Interviewer: The target is a nuclear transport factor 2 family protein from Alphaproteobacteria, possibly just one domain of it, and the binder is an antibody Fv.

Target: MSESKDAVLRFYEAAASGDPDALAATVHEDFRAEAPPMLPWGGVTEGRDAVIARILPQLAANLNLETLKIASIYGEGEKVFVTLTAETLRGEPVMLGEDWTLRDGKPAAVRVYWFDPRPITDALAD

Starting design: VH: QVQLQQSGAELVRPGTSVKISCKASGYDFRSGRMGWVKQRPGHGLEWIGDIFLGINYINYNEKFKGKATLTADTSSSTAYMQLSSLTSEDSAVYFCATTLGGVMYWGQGTTLTVSS VL: DIQMTQSSSSFSVSLGDRTTITCKASEDISKRLAWFQQKPGNAPRLLISGASTLATGVPSRFSGSGSGKDYTLSITSLQTEDVATYYCQQYKSMLLTFGGGTKLEIK

Here is the predicted structure of the unmutated complex.
Amino acid sequence: MSESKDAVLRFYEAAASGDPDALAATVHEDFRAEAPPMLPWGGVTEGRDAVIARILPQLAANLNLETLKIASIYGEGEKVFVTLTAETLRGEPVMLGEDWTLRDGKPAAVRVYWFDPRPITDALAD
Amino acid sequence: QVQLQQSGAELVRPGTSVKISCKASGYDFRSGRMGWVKQRPGHGLEWIGDIFLGINYINYNEKFKGKATLTADTSSSTAYMQLSSLTSEDSAVYFCATTLGGVMYWGQGTTLTVSS
Amino acid sequence: DIQMTQSSSSFSVSLGDRTTITCKASEDISKRLAWFQQKPGNAPRLLISGASTLATGVPSRFSGSGSGKDYTLSITSLQTEDVATYYCQQYKSMLLTFGGGTKLEIK
């Protein structure tokens, strides 16, 4: 198992633990996240603390995180690609791809792709 | 206190399957990682795999892929390991262990004897 | 894979003596190391995590040290209940690996 994949898995393990200090320790202080612009949390969020404070609560408000599943994880060098499945709070399936970039063995950025964002964007129109 | 209670000893025939259970208490089951370890006399401890319950991801030791299948039932706080196509080399004591903060806490062990 | 090596498979020691058990990793594991005690017929019991942090309820005669690739478990004033096999385990990688074990016996 590559060291780069382990670093991303440790992020998810820490997120599930509910320990914010453990989660913060898994990524660089300047960590950045990019999400599809049509989502409520879309665009670029710069900084680890901003990502944790802004993005994670939005995910919890829109997805049933108990259904979150890593479908696949691939890694080479300082790049990791993860595919994920989950359900919305209404039970609608979603699929995501995550393009992780590491720096010195630690996550520095993630860009998130949604296969179909309509389960979220349609709920906003209601 | 973390407590892991495993199902009892099994005596089975070669070529069959067995499912060992591990009931957890004393911590948030979904926030942890449940792993399994094999111990044969004279062979020390071998890690089989972990199930990361918070992300429903199973990380297997390559040696045990196809042999072991890890599952869990969060409503009963119970993890399971199924071993398939049993041979005499599968005779061992099997432990479940929860990993909290990277450190393992162990169940009491389940002895599996595969005998013709 | 990170290989963990315990160079001695067994020691014979006298009651009251100090002894050390060594563990070497194939690469730097940054103190992500645990020590377990296992007595015959029982599950392993956690003694030390983080190379040096004593687990709750473990007597202070146990201590751990080390960094990088090289780690040591020390037992001062050995007692009869310390007769067991001791395993190191790295958790730097999620592919967890154990040392081969070191059995302590009383002379």
């Amino acid at each position: 198992m590559s060291e780069s994949k382990d670093a991303v898995l440790r992020f998810y393990e820490a997120a599930a633990s509910g320990d914010p200090d453990a989660l913060a320790a898994t990524v660089h202080e300047d960590f950045r996240a990019e999400a599809p612009p049509m989502l409520p949390w879309g665009g670029v969020t710069e900084g680890r603390d901003a990502v944790i404070a802004r993005i994670l609560p939005q995910l919890a408000a829109n997805l049933n995180l108990e259904t979150l599943k890593i479908a696949s994880i691939y890694g080479e060098g300082e790049k990791v690609f993860v595919t994920l499945t989950a359900e919305t709070l209404r039970g609608e399936p979603v699929m995501l791809g995550e393009d992780w970039t590491l720096r010195d063995g630690k996550p520095a950025a993630v860009r998130v792709y949604w296969f179909d964002p309509r389960p979220i964007t349609d709920a906003l129109a209601d | 206190q973390v407590q892991l209670q495993q199902s009892g000893a099994e005596l089975v025939r070669p070529g069959t399957s067995v499912k060992i259970s591990c009931k957890a208490s004393g911590y948030d089951f979904r926030s942890g990682r449940m792993g399994w370890v094999k111990q044969r006399p004279g062979h020390g401890l071998e890690w089989i795999g972990d199930i990361f319950l918070g992300i429903n991801y199973i990380n297997y030791n390559e040696k045990f892929k196809g042999k072991a299948t890890l599952t869990a039932d969060t409503s009963s706080s119970t993890a399971y390991m199924q071993l398939s196509s049993l041979t005499s080399e599968d005779s061992a004591v099997y432990f479940c262990a929860t990993t909290l903060g990277g450190v393992m806490y162990w169940g009491q062990g389940t002895t599996l004897t595969v005998s013709s | 894979d990170i290989q963990m090596t315990q160079s001695s498979s067994s020691f014979s020691v006298s009651l009251g003596d100090r002894t050390t058990i060594t563990c070497k990793a194939s690469e730097d594991i940054s103190k992500r190391l645990a020590w377990f005690q296992q007595k015959p017929g029982n599950a392993p019991r956690l003694l030390i995590s983080g190379a040096s942090t004593l687990a709750t309820g473990v007597p202070s005669r146990f201590s751990g040290s080390g960094s990088g690739k090289d780690y040591t478990l020390s037992i001062t004033s050995l007692q009869t209940e310390d007769v067991a096999t001791y395993y190191c385990q790295q958790y730097k990688s999620m592919l967890l690996t154990f040392g081969g074990g070191t059995k302590l016996e009383i002379k």

Where do they meet?

Designer: On the target's first helix and the stretch from L65 to I73, which runs from helix into strand. The structures are all model-generated, and every binding effect is predicted from them, not measured. H: and L: mark the binder's heavy and light chains, target residues have no prefix, and numbering is sequential along each chain. Each variant is compared with the working design, the best so far.

Interviewer: Would the H:Y57T variant outcompete the starting design for the target?

Designer: No, it is predicted to lose. In CDR-H2, H:Y57 rests against L9, I70 and I73, a hydrophobic patch spanning helix and strand. Threonine is probably too short to cover it, though the variant cannot be placed reliably enough to tell. Tyrosine stays.

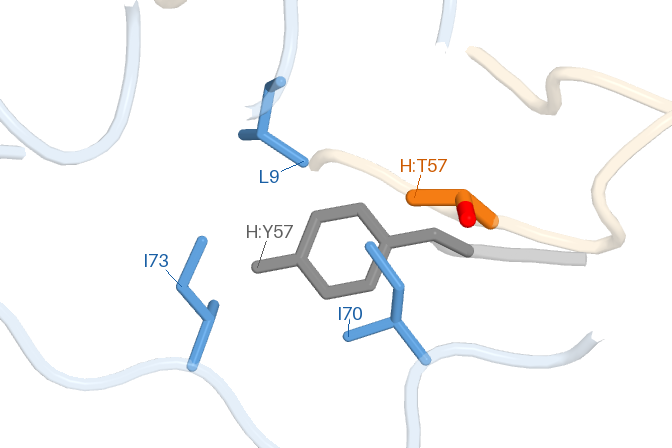
H:Y57T laid onto the earlier pose, with the old side chain gray, the new one orange, and target L9, I70 and I73 blue. In every panel, a dashed line is a polar contact in that particular model; the text counts only contacts that most of the models share.

Interviewer: If H:G54F goes into the binder, is the complex more or less stable?

Designer: More stable, by prediction. The CDR-H2 glycine only grazes A16, L65 and L68, whereas phenylalanine settles against A16 and L68, and neighboring H:I55 also gains contact with L68. The ring likely covers nonpolar surface that glycine leaves open. It joins the working design.

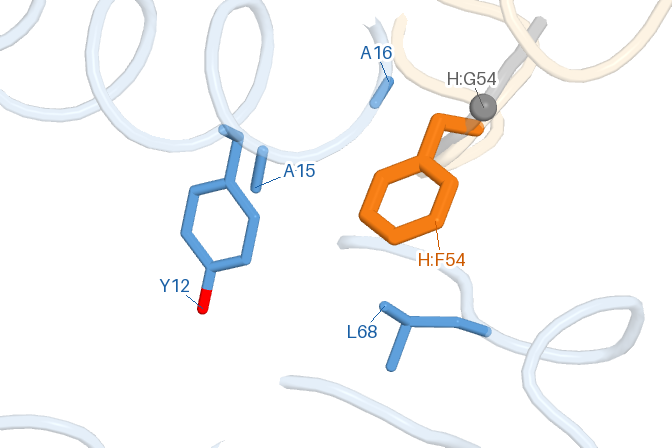
H:G54F beside target Y12, A15, A16 and L68.

Interviewer: Before I put H:G102D on the order sheet, does it hurt binding?

Designer: No, it is actually predicted to help, and it is carried forward. Neither residue at this CDR-H3 position makes a lasting target contact, and H:R30 loses a hydrogen bond to the E66 backbone. The contacts don't explain the gain.

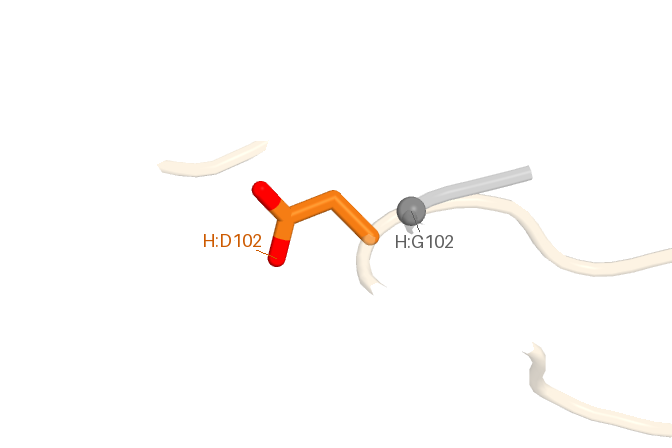
H:G102D, with no target residue near enough to draw.

Interviewer: What's the binding verdict on L:M94V?

Designer: Unfavorable: weaker predicted binding. This CDR-L3 methionine lies along D6, L9 and R10, with its backbone hydrogen-bonded to D6. Valine touches M1, D6 and R10 but gives up L9 and that bond, although L:S93 gains one to D6. A long, flexible side chain may follow the helix better than a short, branched one. Methionine remains.

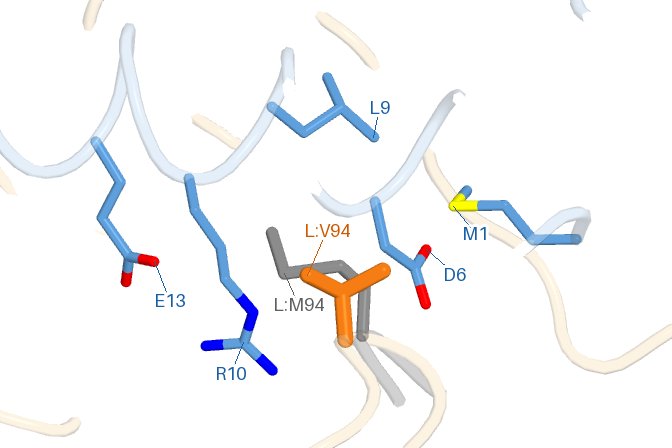
L:M94V among target M1, D6, L9, R10 and E13.

Interviewer: True or false: the H:F54T variant would outperform the working design.

Designer: False, it is expected to underperform by a wide margin. In the working design, the ring leans on Y12 and A16. With threonine, no dependable binding arrangement emerges, plausibly because a small polar group cannot replace that hydrophobic cover. Phenylalanine is kept.

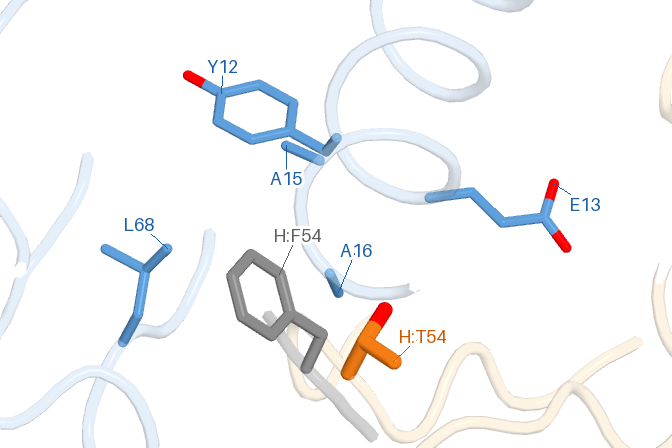
H:F54T with target Y12, E13, A15, A16 and L68.

Interviewer: Up, down, or flat: binding after H:I55V?

Designer: Up, in the prediction, so valine enters the working design. Both residues nestle from CDR-H2 against Y12, L68 and I70 and share a backbone-to-backbone hydrogen bond with I70. The only new feature is L:E27 approaching the similarly charged E3, hardly a benefit. Valine may fit more comfortably, but the contacts show no clear cause.

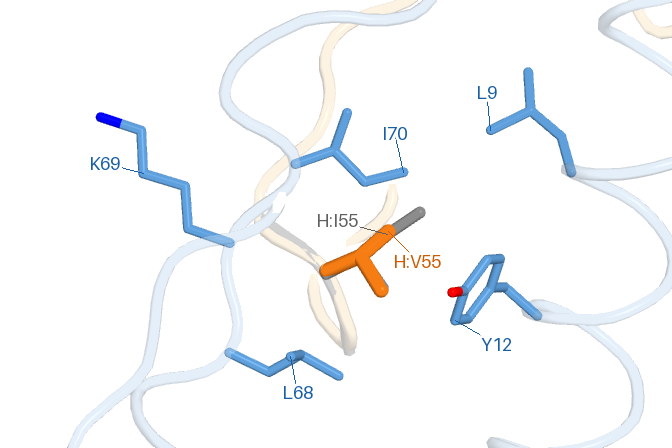
H:I55V near target L9, Y12, L68, K69 and I70.

Interviewer: Would the H:N56D variant outcompete the working design?

Designer: Plausibly not; as modelled, they look evenly matched. Asparagine and aspartate at this CDR-H2 position both rest against K69. A negative charge beside lysine sounds attractive, but no salt bridge appears, which may be why nothing is gained. Asparagine stays.

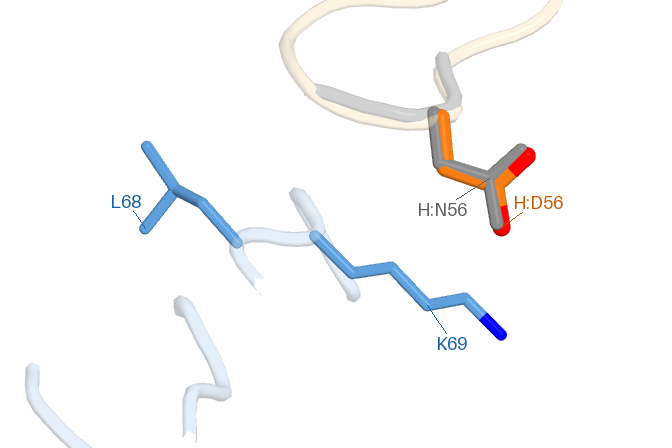
H:N56D next to target L68 and K69.

Interviewer: With H:F52L, would the complex be more or less stable?

Designer: It is computed to be more stable. This CDR-H2 phenylalanine contacts Y12, E13 and A16, and leucine keeps Y12 and E13. Meanwhile H:F54 picks up L68, L:E27 moves away from E3, and L:K92 loses its backbone hydrogen bond to R10. Perhaps the smaller hydrophobic residue lets the nearby ring seat better. The replacement is adopted.

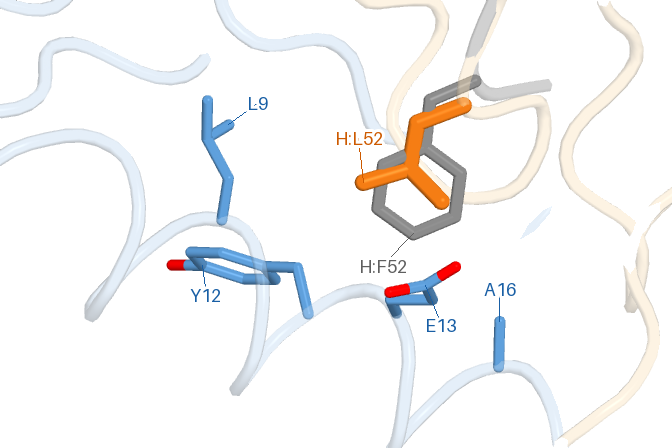
H:F52L facing target L9, Y12, E13 and A16.

Interviewer: Before I order H:R30T, tell me: does it hurt binding?

Designer: Yes, predicted binding suffers. The CDR-H1 arginine hydrogen-bonds to the L65 backbone and lies against E66, while threonine merely brushes A16. Arginine's reach and hydrogen-bonding tip seem to matter at this edge of the site, and it is retained.

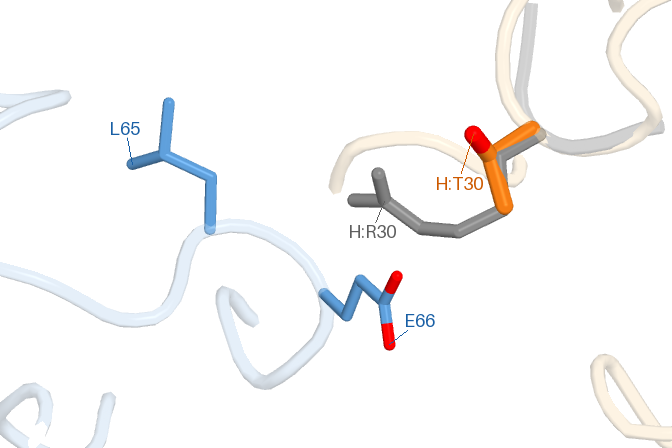
H:R30T with target L65 and E66.

Interviewer: What's the verdict on H:G101K?

Designer: Indifferent: no real change in predicted binding. The CDR-H3 glycine has no consistent target contact, and lysine forms a salt bridge with D19. The cost of shedding water and restraining a flexible side chain may cancel that attraction. The working design keeps glycine.

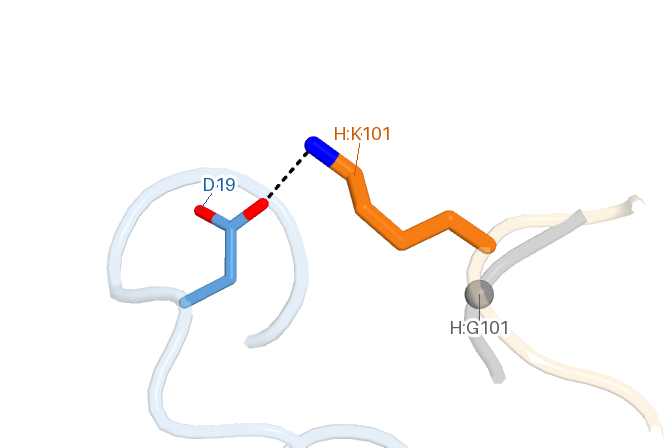
H:G101K and target D19.

Interviewer: True or false: the H:Y57N variant would outperform the working design.

Designer: False, it is predicted to underperform. Asparagine holds on to L9 but loses tyrosine's contacts with I70 and I73, even as L:K92 regains its backbone bond to R10. Together with the threonine variant, this suggests that small polar residues leave too much of the hydrophobic patch uncovered. Tyrosine again stays.

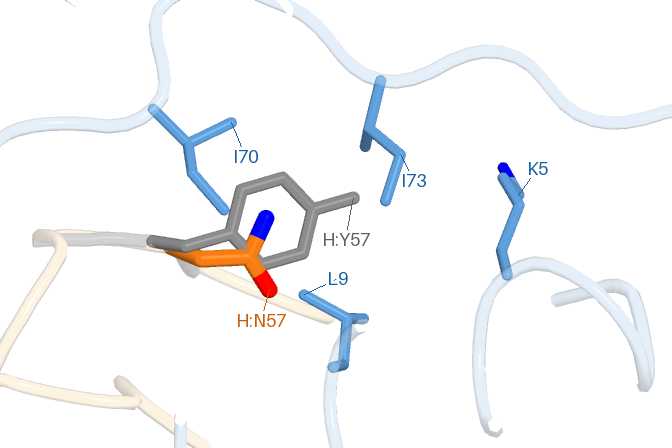
H:Y57N beside target K5, L9, I70 and I73.

Interviewer: Binding after H:D28T: up, down, or flat?

Designer: Flat, as computed, so aspartate remains. Neither residue at this CDR-H1 position engages the target steadily, which probably makes the lost charge unimportant. H:S31 gains a hydrogen bond to the A16 backbone, with no evident benefit.

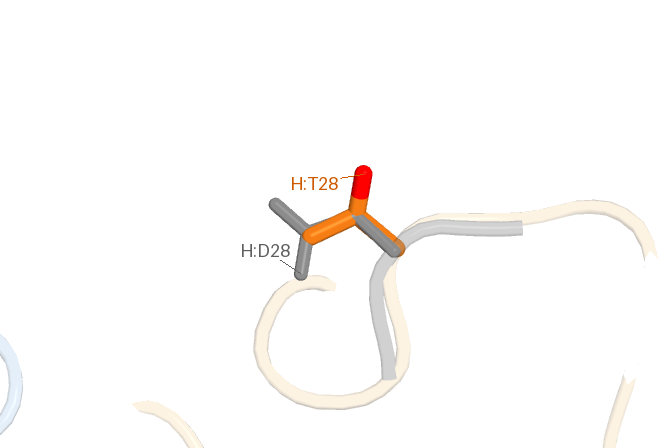
H:D28T, with no target residue within drawing range.

Interviewer: Would the H:F54P variant outcompete the working design?

Designer: No, it is expected to lose by a wide margin. Phenylalanine sits against A16 and L68, while the proline variant has no trustworthy placement. Like glycine and threonine, proline lacks the broad aromatic face that seems to suit this surface, and its rigid backbone may also distort the loop. Phenylalanine stays.

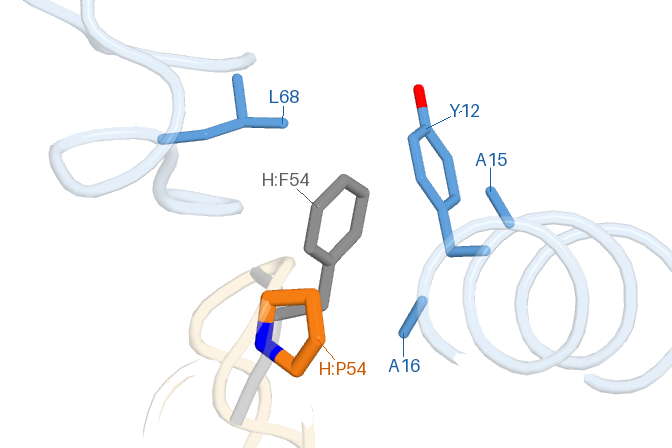
H:F54P laid onto the earlier pose, with target Y12, A15, A16 and L68.

Interviewer: If H:V55Y goes in, is the complex more or less stable?

Designer: Less stable, by prediction. Tyrosine keeps valine's contacts with Y12, L68 and I70, including the backbone bond, and adds A16 and a hydrogen bond to the Y12 backbone. H:R30 and L:S93 gain hydrogen bonds too. However, H:L52 comes off Y12, and H:F54 trades L68 for L65. Since valine also beats isoleucine, extra bulk here likely crowds the loop. Valine is kept.

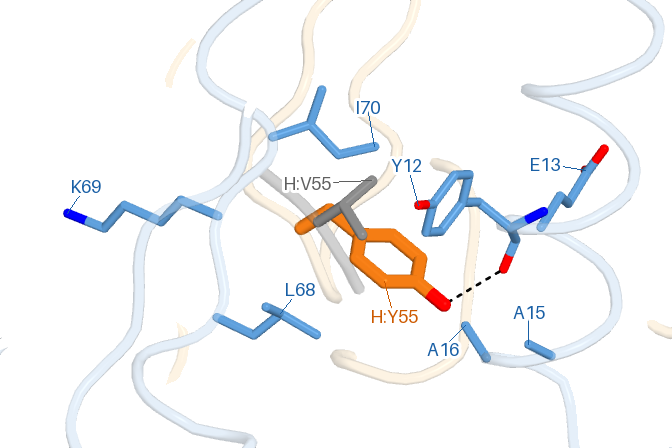
H:V55Y among target Y12, A16, L68, K69 and I70.

Interviewer: Which design is best overall?

Designer: H:F52L/G54F/I55V/G102D, with the light chain unchanged. It is predicted to bind far better than the start.

Final design: VH: QVQLQQSGAELVRPGTSVKISCKASGYDFRSGRMGWVKQRPGHGLEWIGDILLFVNYINYNEKFKGKATLTADTSSSTAYMQLSSLTSEDSAVYFCATTLGDVMYWGQGTTLTVSS VL: DIQMTQSSSSFSVSLGDRTTITCKASEDISKRLAWFQQKPGNAPRLLISGASTLATGVPSRFSGSGSGKDYTLSITSLQTEDVATYYCQQYKSMLLTFGGGTKLEIK

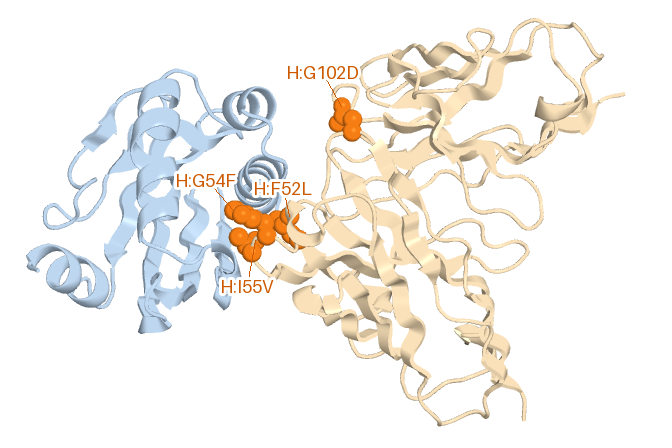
The whole final complex, with the target pale blue, the binder pale orange and the changed side chains as orange spheres.

Interviewer: What does this target want from a binder?

Designer: The predictions favor a hydrophobic CDR-H2 with carefully sized side chains: aromatic H:F54 over A16 and L68, aromatic H:Y57 across L9, I70 and I73, and the smaller H:L52 and H:V55 against Y12, with H:V55 backbone-bonded to I70. On the flanks they favor the long side chains of H:R30 and L:M94, and they prefer H:D102 for no visible reason. They argue against small polar residues at H:54 or H:57, proline at H:54, bulk at H:55, and shortening either flanking side chain. Extra charge beside K69 or D19 brings no predicted gain.